# Mutating a nanobody against a RelE/ParE family toxin

The target, a type II toxin-antitoxin system RelE/ParE family toxin from Micrococcales: MTSEHAEHPEAGAELFAAAERLEEAQPGLGHALFAAVREAISAIERYPDAWPPLTGWEREPVVRAKGTTRFPFRVIYVVNEGVPVILAYAHERQRPGYWRRRYDGILGR

The starting binder, a nanobody (VHH): QVQLVESGGGLVQSGDSLRLSCTASGRMSDLVLVGWYRQAPGKRRELVADIFGNSFERYADSVKGRFTISRDNTKDTVYLQMNSLKPEDTAVYYCNAISYEGLKEYWGKGTQVTVSS

Folding the sequences together gives this model.
């Protein structure tokens, strides 16, 4: 019964900033984003190897992405020693690989 | 790792006021979303009120104008001031929080509020 994950601090900060902007624009939208992200994280925890590797970013350990329902965000993660480590909550308009330093930092590179 | 402990529930008469408190074992400032849900017998748990960050409050339609949520980060406590209580407000009231780190969700064990006619 160990549903667990880790998260890079910059990923958490960017998610909160996005949720706050949505909530400011319309009450309830930030809550909905959190719910969608929690569902994606739950899916990742349950099936950490089930989600597609990022196209064009084929490195070891593999970086994978899980989309969120209703929102243009993907949860970008790597499995490290059996534990999913979230690198980013990437909006579709973010530059590909902007989280690269997080990947290198998690792996001690 | 965060424990939420509710207090302030009880038996009151219709029209009375109660103030619920929820104290966090960690720092309240580490919580991005704090609020109150309630569950009456045979019903689903429903949102009563919450605060997103330090600024954005929302309320269920059934309690707007009667209930007020607030948070005091210096006391690590969130409050629900309940005025003009009605028998329909009878429920177990649960404190709920979501942490900034990891979006971890925490629930208190609940406090009973009973409003008699």
């Amino acid at each position: 019964m160990t549903s667990e994950h880790a998260e890079h601090p910059e990923a958490g900060a960017e998610l909160f900033a996005a949720a706050e902007r949505l909530e400011e624009a319309q009450p309830g939208l930030g809550h909905a984003l959190f719910a969608a992200v929690r569902e994606a994280i739950s899916a990742i925890e349950r099936y950490p190897d089930a989600w597609p590797p990022l196209t064009g970013w084929e490195r070891e350990p593999v970086v994978r992405a899980k989309g969120t329902t209703r929102f243009p965000f993907r949860v970008i993660y790597v499995v490290n020693e059996g534990v999913p480590v979230i690198l980013a909550y990437a909006h579709e308009r973010q530059r590909p690989g902007y989280w690269r330093r997080r990947y290198d930092g998690i792996l001690g590179r | 790792q965060v424990q939420l402990v509710e207090s302030g529930g009880g038996l009151v008469q219709s029209g009375d006021s109660l103030r619920l408190s929820c104290t966090a074992s960690g720092r309240m400032s580490d919580l991005v979303l704090v609020g109150w849900y309630r569950q009456a017998p045979g019903k689903r748990r429903e949102l009563v009120a919450d605060i997103f960050g330090n600024s954005f409050e929302r309320y269920a339609d059934s309690v707007k104008g009667r209930f007020t949520i607030s948070r005091d980060n210096t006391k690590d406590t969130v409050y629900l001031q309940m005025n003009s209580l009605k028998p329909e407000d009878t429920a177990v009231y649960y404190c709920n929080a979501i942490s900034y780190e990891g979006l971890k969700e925490y629930w208190g064990k609940g406090t009973q509020v009973t409003v008699s006619s």

The site is mainly helical, with hydrophobic L15, F16, F34 and V37 alongside polar E20, E23, E24, H31 and R38. The binder's CDR1 meets target F16, H31 and F34, its CDR2 lies across target residues from A19 to F34, and its CDR3 reaches from target E7 to R38. Numbering runs sequentially along each chain and follows no antibody scheme.

All structures and outcomes here are computed predictions, untested by experiment. Each mutant is made from the working design, the best so far, and compared with it.

## F52L

How should F52L rank against the starting design in binding the target? Above it, by prediction.

In CDR2, F52 lies against target A19, E20, E23, G30, H31 and F34. Leucine keeps E23, G30, H31 and F34 but gives up A19 and E20, and binder D50 and R58 each lose part of their hold on target H31. Lost contacts do not explain a gain, though a smaller hydrophobic side chain may sit more comfortably beside the target's helices. F52L enters the working design.

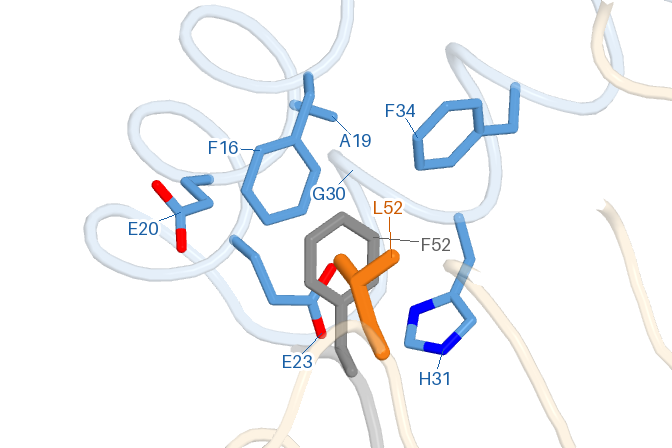
F52L near target E23, G30, H31 and F34, with the old side chain gray, the new one orange and target residues blue. Throughout, dashed lines are the polar contacts of just the one model drawn; the text counts only contacts that most of the models share.

## E101R

Is E101R positive, negative or null for predicted affinity? Null, most likely.

E101 in CDR3 only grazes target E7, and arginine grazes E7 and P9. Reversing the charge near a glutamate might seem useful, but no salt bridge forms, probably because the position is peripheral. The working design keeps E101.

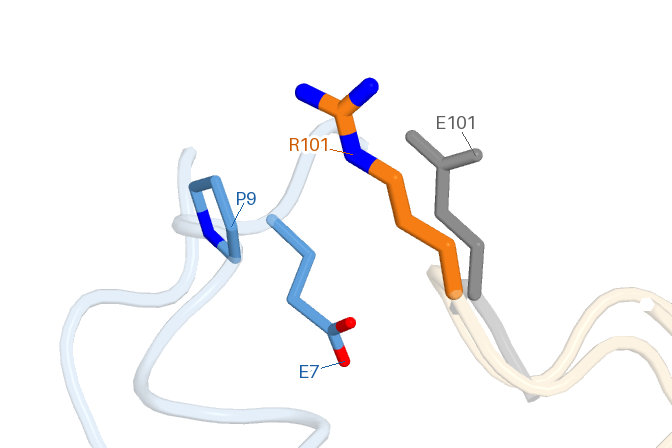
E101R with target E7 and P9.

## L52M+R58N

With L52M+R58N in the binder, would the complex be more or less stable? Far less stable, according to the prediction.

The mutant has no reliable placement on the target. Both CDR2 positions touch target H31 in the working design. Methionine is more flexible than leucine and asparagine much shorter than arginine, so either could loosen that grip. Neither is kept.

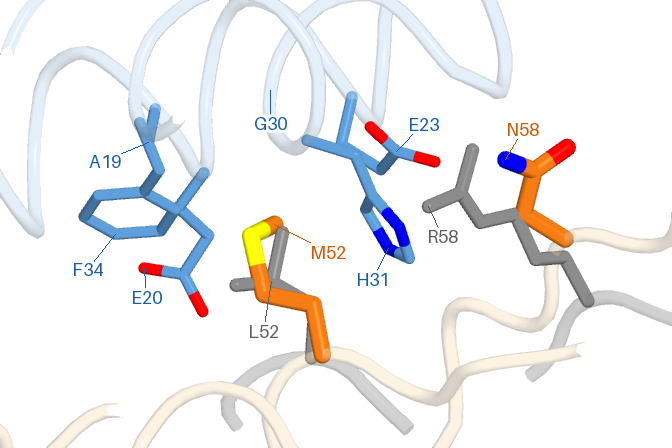
L52M+R58N with target E23, G30, H31 and F34.

## V32T+G102W+L103I+E105S

Does V32T+G102W+L103I+E105S bind more tightly than the working design? No, predicted binding is far weaker.

No dependable binding mode emerges. Threonine puts a hydroxyl where V32 meets target F16 and F34, and tryptophan adds bulk where the G102 backbone hydrogen-bonds to target H5 and E7. Isoleucine reshapes the side chain facing target L15, F34, V37 and R38, while serine cannot reproduce E105's salt bridge to R38. Any of these could matter, and all are dropped.

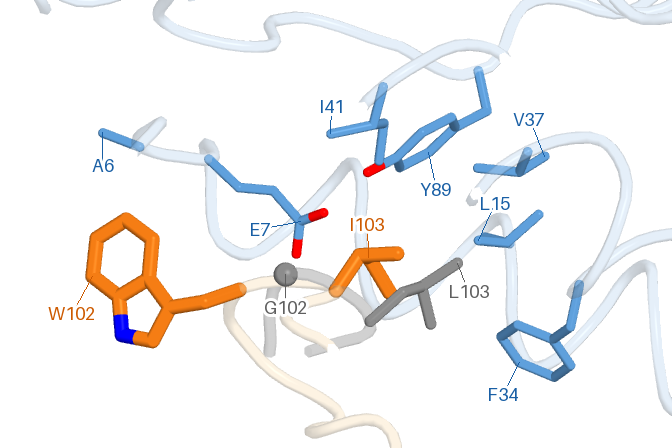
The L103I and G102W mutations with target E7, L15, F34, V37 and I41.

## L33I+L52P+G102K

If the binder carried L33I+L52P+G102K, would its binding get stronger? No, it is expected to weaken sharply.

Where this mutant sits is uncertain. L33 and L52 both contact target H31 beforehand. Isoleucine is a mild substitution, but proline constrains the CDR2 backbone, and lysine removes glycine's freedom beside target H5 and E7. Those two are plausible causes, though neither is isolated. The working design stands.

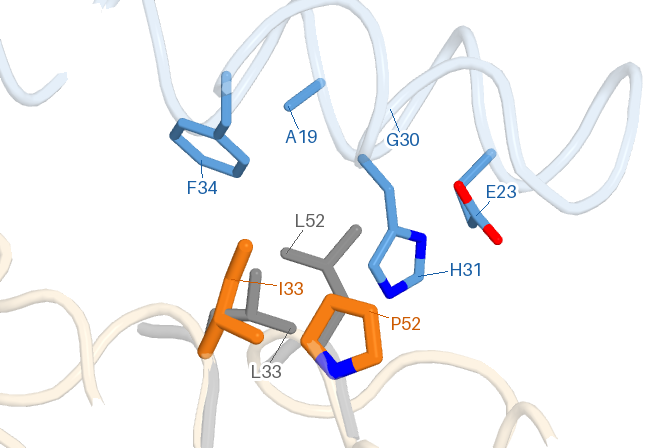
L52P and L33I, laid onto the earlier design's pose, with target E23, G30, H31 and F34.

## V32L

Where does V32L rank against the working design? Far below it in predicted binding.

V32 in CDR1 nestles against target F16 and F34. Leucine is also hydrophobic and only one carbon larger, yet the complex no longer has a well-defined arrangement. This single mutation suggests that the space by the two rings demands a particular size and shape. Valine stays.

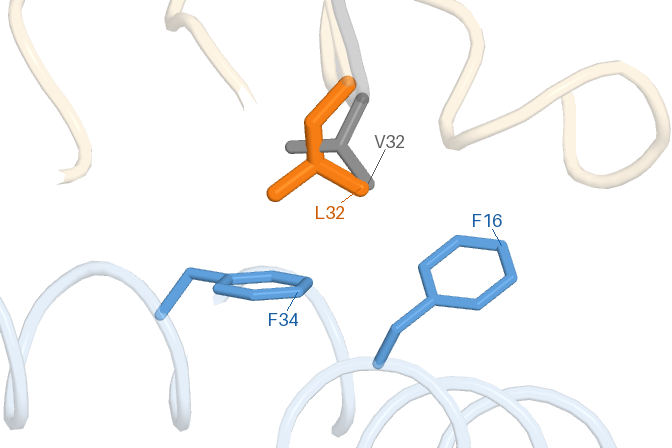
V32L with target F16 and F34.

## L33D+G53V+Y100W

Should L33D+G53V+Y100W be rated positive, negative or null for affinity? Strongly negative, as computed.

The mutant finds no convincing position. Aspartate replaces L33's nonpolar contact with target H31 by a charge. G53 skims target F16 and Y100 rests against it, so enlarging both may crowd that ring. The effects cannot be separated, and nothing carries forward.

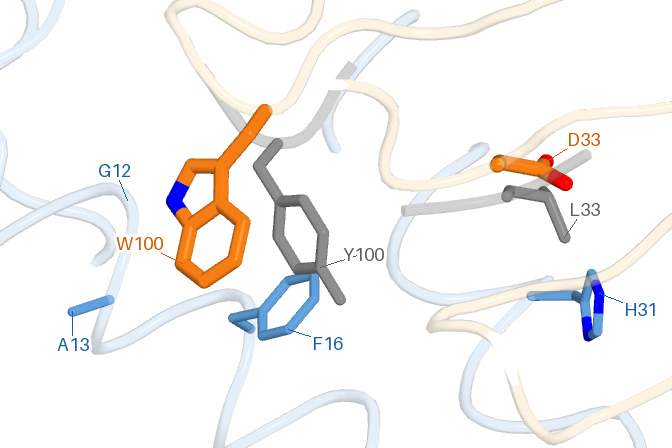
Y100W and L33D with target G12, A13, F16 and H31.

## F56W+K104Y

Would F56W+K104Y make the complex more or less stable? More stable, in the model.

Tryptophan at 56 lies along target E23 and E24, as phenylalanine does. In CDR3, K104 only brushes target S3 and H5, whereas tyrosine presses against H5 and hydrogen-bonds to its backbone. A ring with a polar tip may help secure the target's N-terminal loop, although the gain belongs to the pair. Both join the working design.

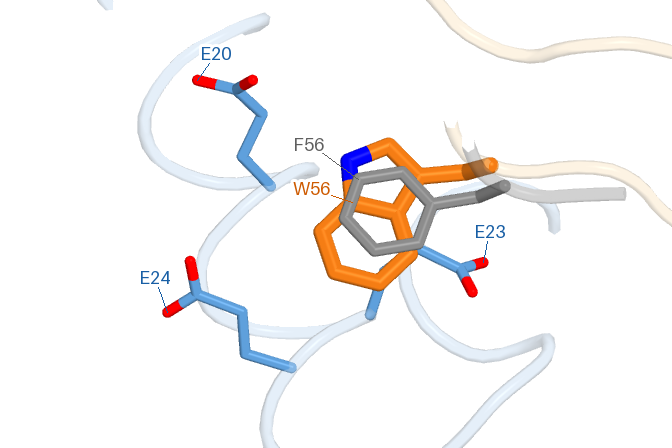
F56W with target E20, E23 and E24.

## L52T+I98E

Does L52T+I98E hold the target more tightly than the working design? No, its modelled binding is much weaker.

Its placement is unresolved. Threonine offers less nonpolar surface than L52 to target G30, H31 and F34. I98 in CDR3 leans on target R38, and although glutamate could in principle pair with arginine, partly burying a charge is costly. Either may be responsible, and both are discarded.

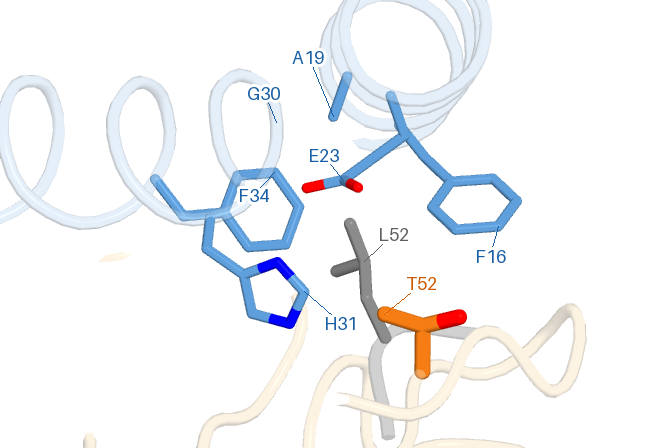
L52T, laid onto the earlier design's pose, with target F16, E23, G30, H31 and F34.

## R58T

Would R58T strengthen binding? No, it is predicted to weaken it greatly.

R58 lies against target H31, and threonine trades that contact for a hydrogen bond to the same residue. The contacts alone do not explain so large a drop. Perhaps a long side chain covers the histidine in a way that a short, branched one cannot. The working design retains R58.

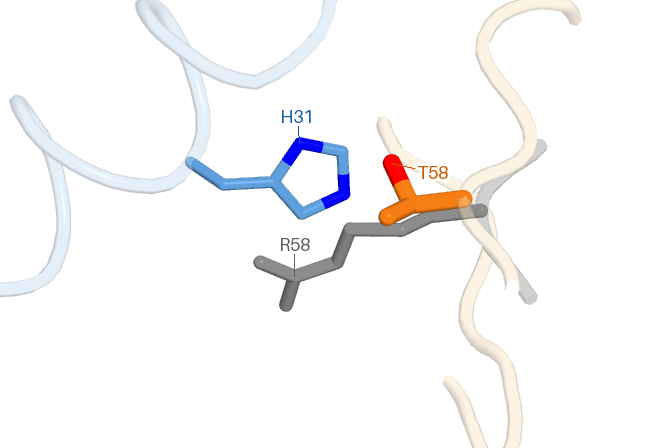
R58T with target H31.

## S55R+W56Y+R58Q

How does S55R+W56Y+R58Q rank against the working design? Above it in modelled binding.

S55 has no consistent contact, while arginine just reaches target E24. Tyrosine keeps W56's contacts with target E23 and E24, and adds a hydrogen bond to E24 and a backbone hydrogen bond to H31. Q58 still lies against target H31, and binder L52 gains target F16. A positive charge and a hydroxyl plausibly suit this acidic patch, but no mutation can be credited alone. All three are adopted.

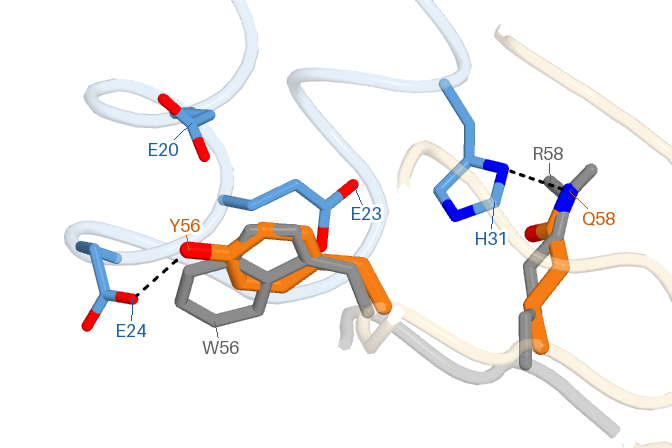
W56Y and R58Q with target E20, E23, E24 and H31.

## G102A+L103I

Is G102A+L103I positive, negative or null for affinity? Strongly negative, by prediction.

Alanine preserves G102's backbone hydrogen bonds to target H5 and E7. Isoleucine keeps L103's contacts with target L15, F34 and I41, but exchanges packing against R38 for a backbone hydrogen bond to it. These small shifts hardly account for the loss. An added methyl and a branch nearer the backbone may strain the CDR3 tip. Neither is retained.

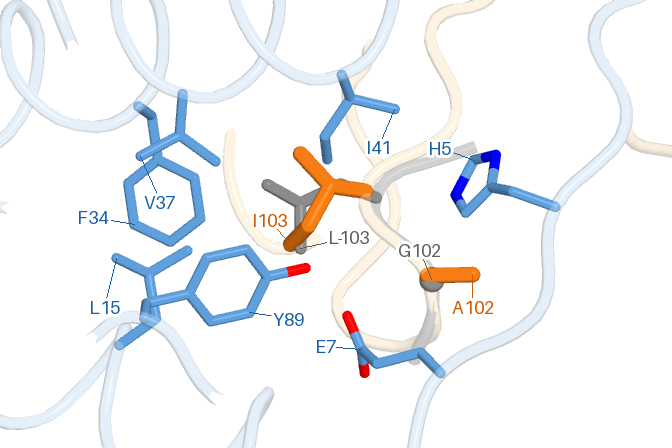
L103I and G102A with target H5, E7, L15, F34 and I41.

## L31F+L33I+E57P+E101R

With L31F+L33I+E57P+E101R, is the complex more or less stable? More stable, as predicted.

Binder position 31 has no lasting target contact with either side chain, and 57 only grazes target H31 before and after. Position 33 moves from skimming H31 to resting on target F34, a natural partner for isoleucine. Position 101 goes from brushing target E7 to lying against P9. Elsewhere, binder R55 forms a salt bridge with target E20, Y56 gains E20 and L52 regains E23.

The loops may settle into a better fit together. E101R alone changed little earlier, and L33I appeared in a much poorer mutant, so context seems to matter. All four enter the working design.

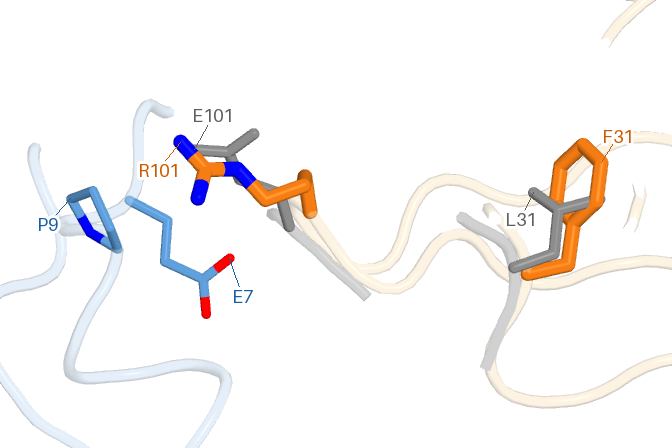
E101R and L31F with target E7 and P9.

## L103H

Does L103H bind more tightly than the working design? No, computed binding is weaker.

L103 fits among target L15, F34, V37, R38 and I41. Histidine keeps the last two and F34 and adds hydrogen bonds to target E7 and Y89, but loses L15 and V37. Binder G102 also loses its hydrogen bond to target E7, and L52 its contact with E23. The new polar bonds apparently do not repay the lost hydrophobic fit. Leucine stays.

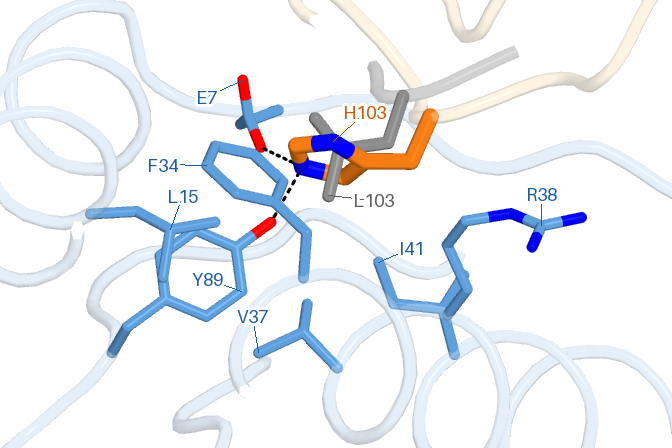
L103H with target E7, L15, F34, V37, R38, I41 and Y89.

## D50L+I98W+L103G

If the binder carried D50L+I98W+L103G, would binding get stronger? No, a steep weakening is expected.

No trustworthy complex is found. Leucine cannot make D50's side-chain hydrogen bond to target H31, tryptophan adds bulk beside target R38, and glycine would empty the hydrophobic pocket that L103 fills. Each is a possible cause, and none is kept.

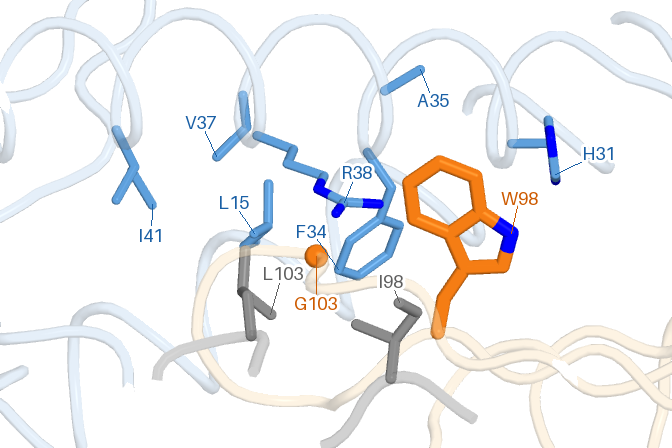
L103G and I98W with target L15, F34, V37, R38 and I41.

## I51S+L52D+Y56I

Where should I51S+L52D+Y56I rank against the working design? Far below it, on predicted binding.

Its orientation on the target is unclear. I51 makes only slight contact with target H31, though serine could alter how CDR2 is supported. Aspartate at 52 brings a negative charge near target F16, F34 and acidic E23, while isoleucine at 56 lacks tyrosine's hydroxyl for target E24. The losses may compound, and the working design is unchanged.

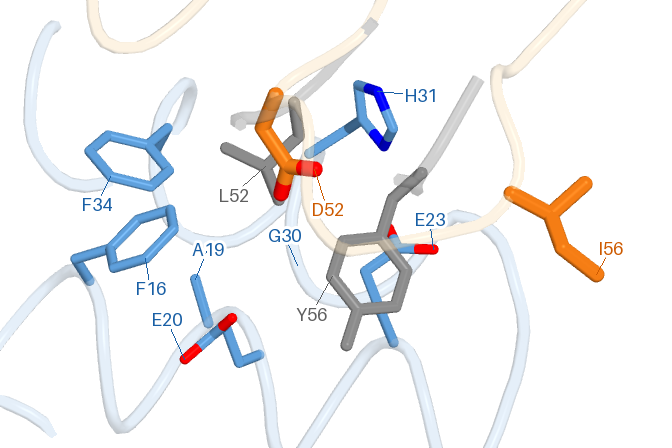
L52D and Y56I, laid onto the earlier design's pose, with target F16, E20, E23, H31 and F34.

## V32W+I98W+G102L

Does V32W+I98W+G102L rate as positive, negative or null for affinity? Very negative, in the prediction.

The model cannot place this mutant with any assurance. Larger side chains replace V32 by target F16 and F34, I98 by R38, and G102 by H5 and E7. Crowding is a reasonable inference, especially as even leucine was poorly tolerated at 32. All are left out.

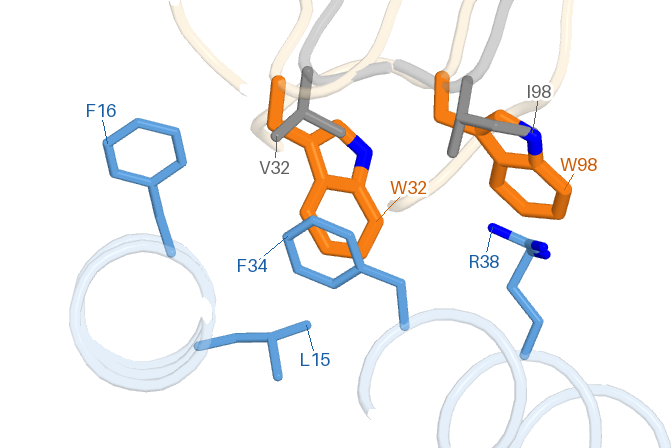
V32W and I98W with target L15, F16, F34 and R38.

## G53E+Y100F+L103D+E105Q

Would G53E+Y100F+L103D+E105Q leave the complex more or less stable? Much less stable, as modelled.

The mutant lacks a settled position. Near target F16, G53 gains a charged side chain and Y100 loses its hydroxyl. Aspartate at 103 would put a charge by target L15, F34 and V37, and glutamine at 105 forfeits the salt bridge with target R38. Their shares in the loss are unknown, and none carries forward.

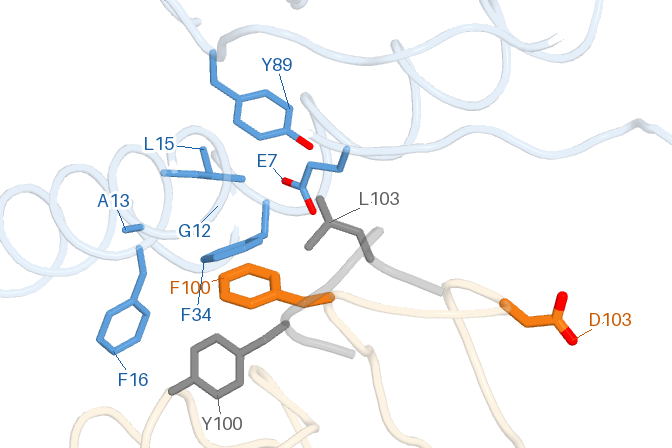
Y100F and L103D, laid onto the earlier design's pose, with target E7, L15, F16, F34 and Y89.

## The resulting design

The best design overall carries L31F+L33I+F52L+S55R+F56Y+E57P+R58Q+E101R+K104Y. Its predicted binding is far better than the starting design's, and its interface is modelled with confidence.

Its sequence: QVQLVESGGGLVQSGDSLRLSCTASGRMSDFVIVGWYRQAPGKRRELVADILGNRYPQYADSVKGRFTISRDNTKDTVYLQMNSLKPEDTAVYYCNAISYRGLYEYWGKGTQVTVSS

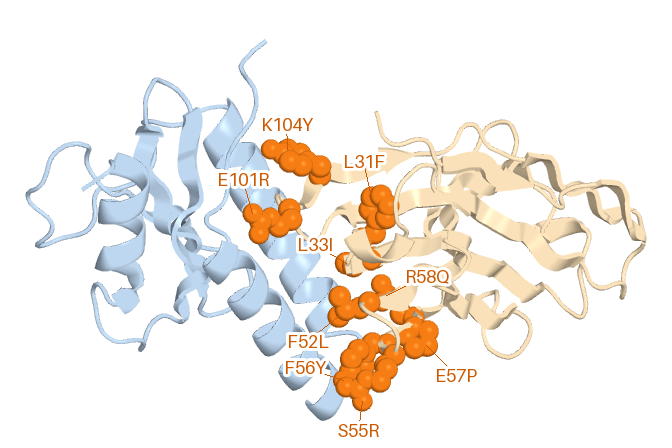
The whole final complex, with the target pale blue, the binder pale orange and side chains that differ from the start as orange spheres.

## What does this target want from a binder?

The predictions favor closely fitted aliphatic side chains around target F34: valine at binder position 32, leucine at 52 and leucine at 103, each supported by a single mutation, with isoleucine at 33 alongside. Binder Y100 covers target F16.

Around that center, they favor polar partners. Binder R55 and Y56 suit the target's acidic E20, E23 and E24, while D50 and a long side chain at 58, glutamine or arginine, meet H31. Binder I98 and E105 hold target R38, and G102 and Y104 engage the N-terminal loop. This evidence is less direct, since most of these positions changed only in groups.

The predictions disfavor extra bulk at 32, threonine at 58 and polar residues at 103. Every mutant that replaces G102 also fares much worse, though always with other mutations present. At 58 and 103, a new hydrogen bond does not make up for lost packing.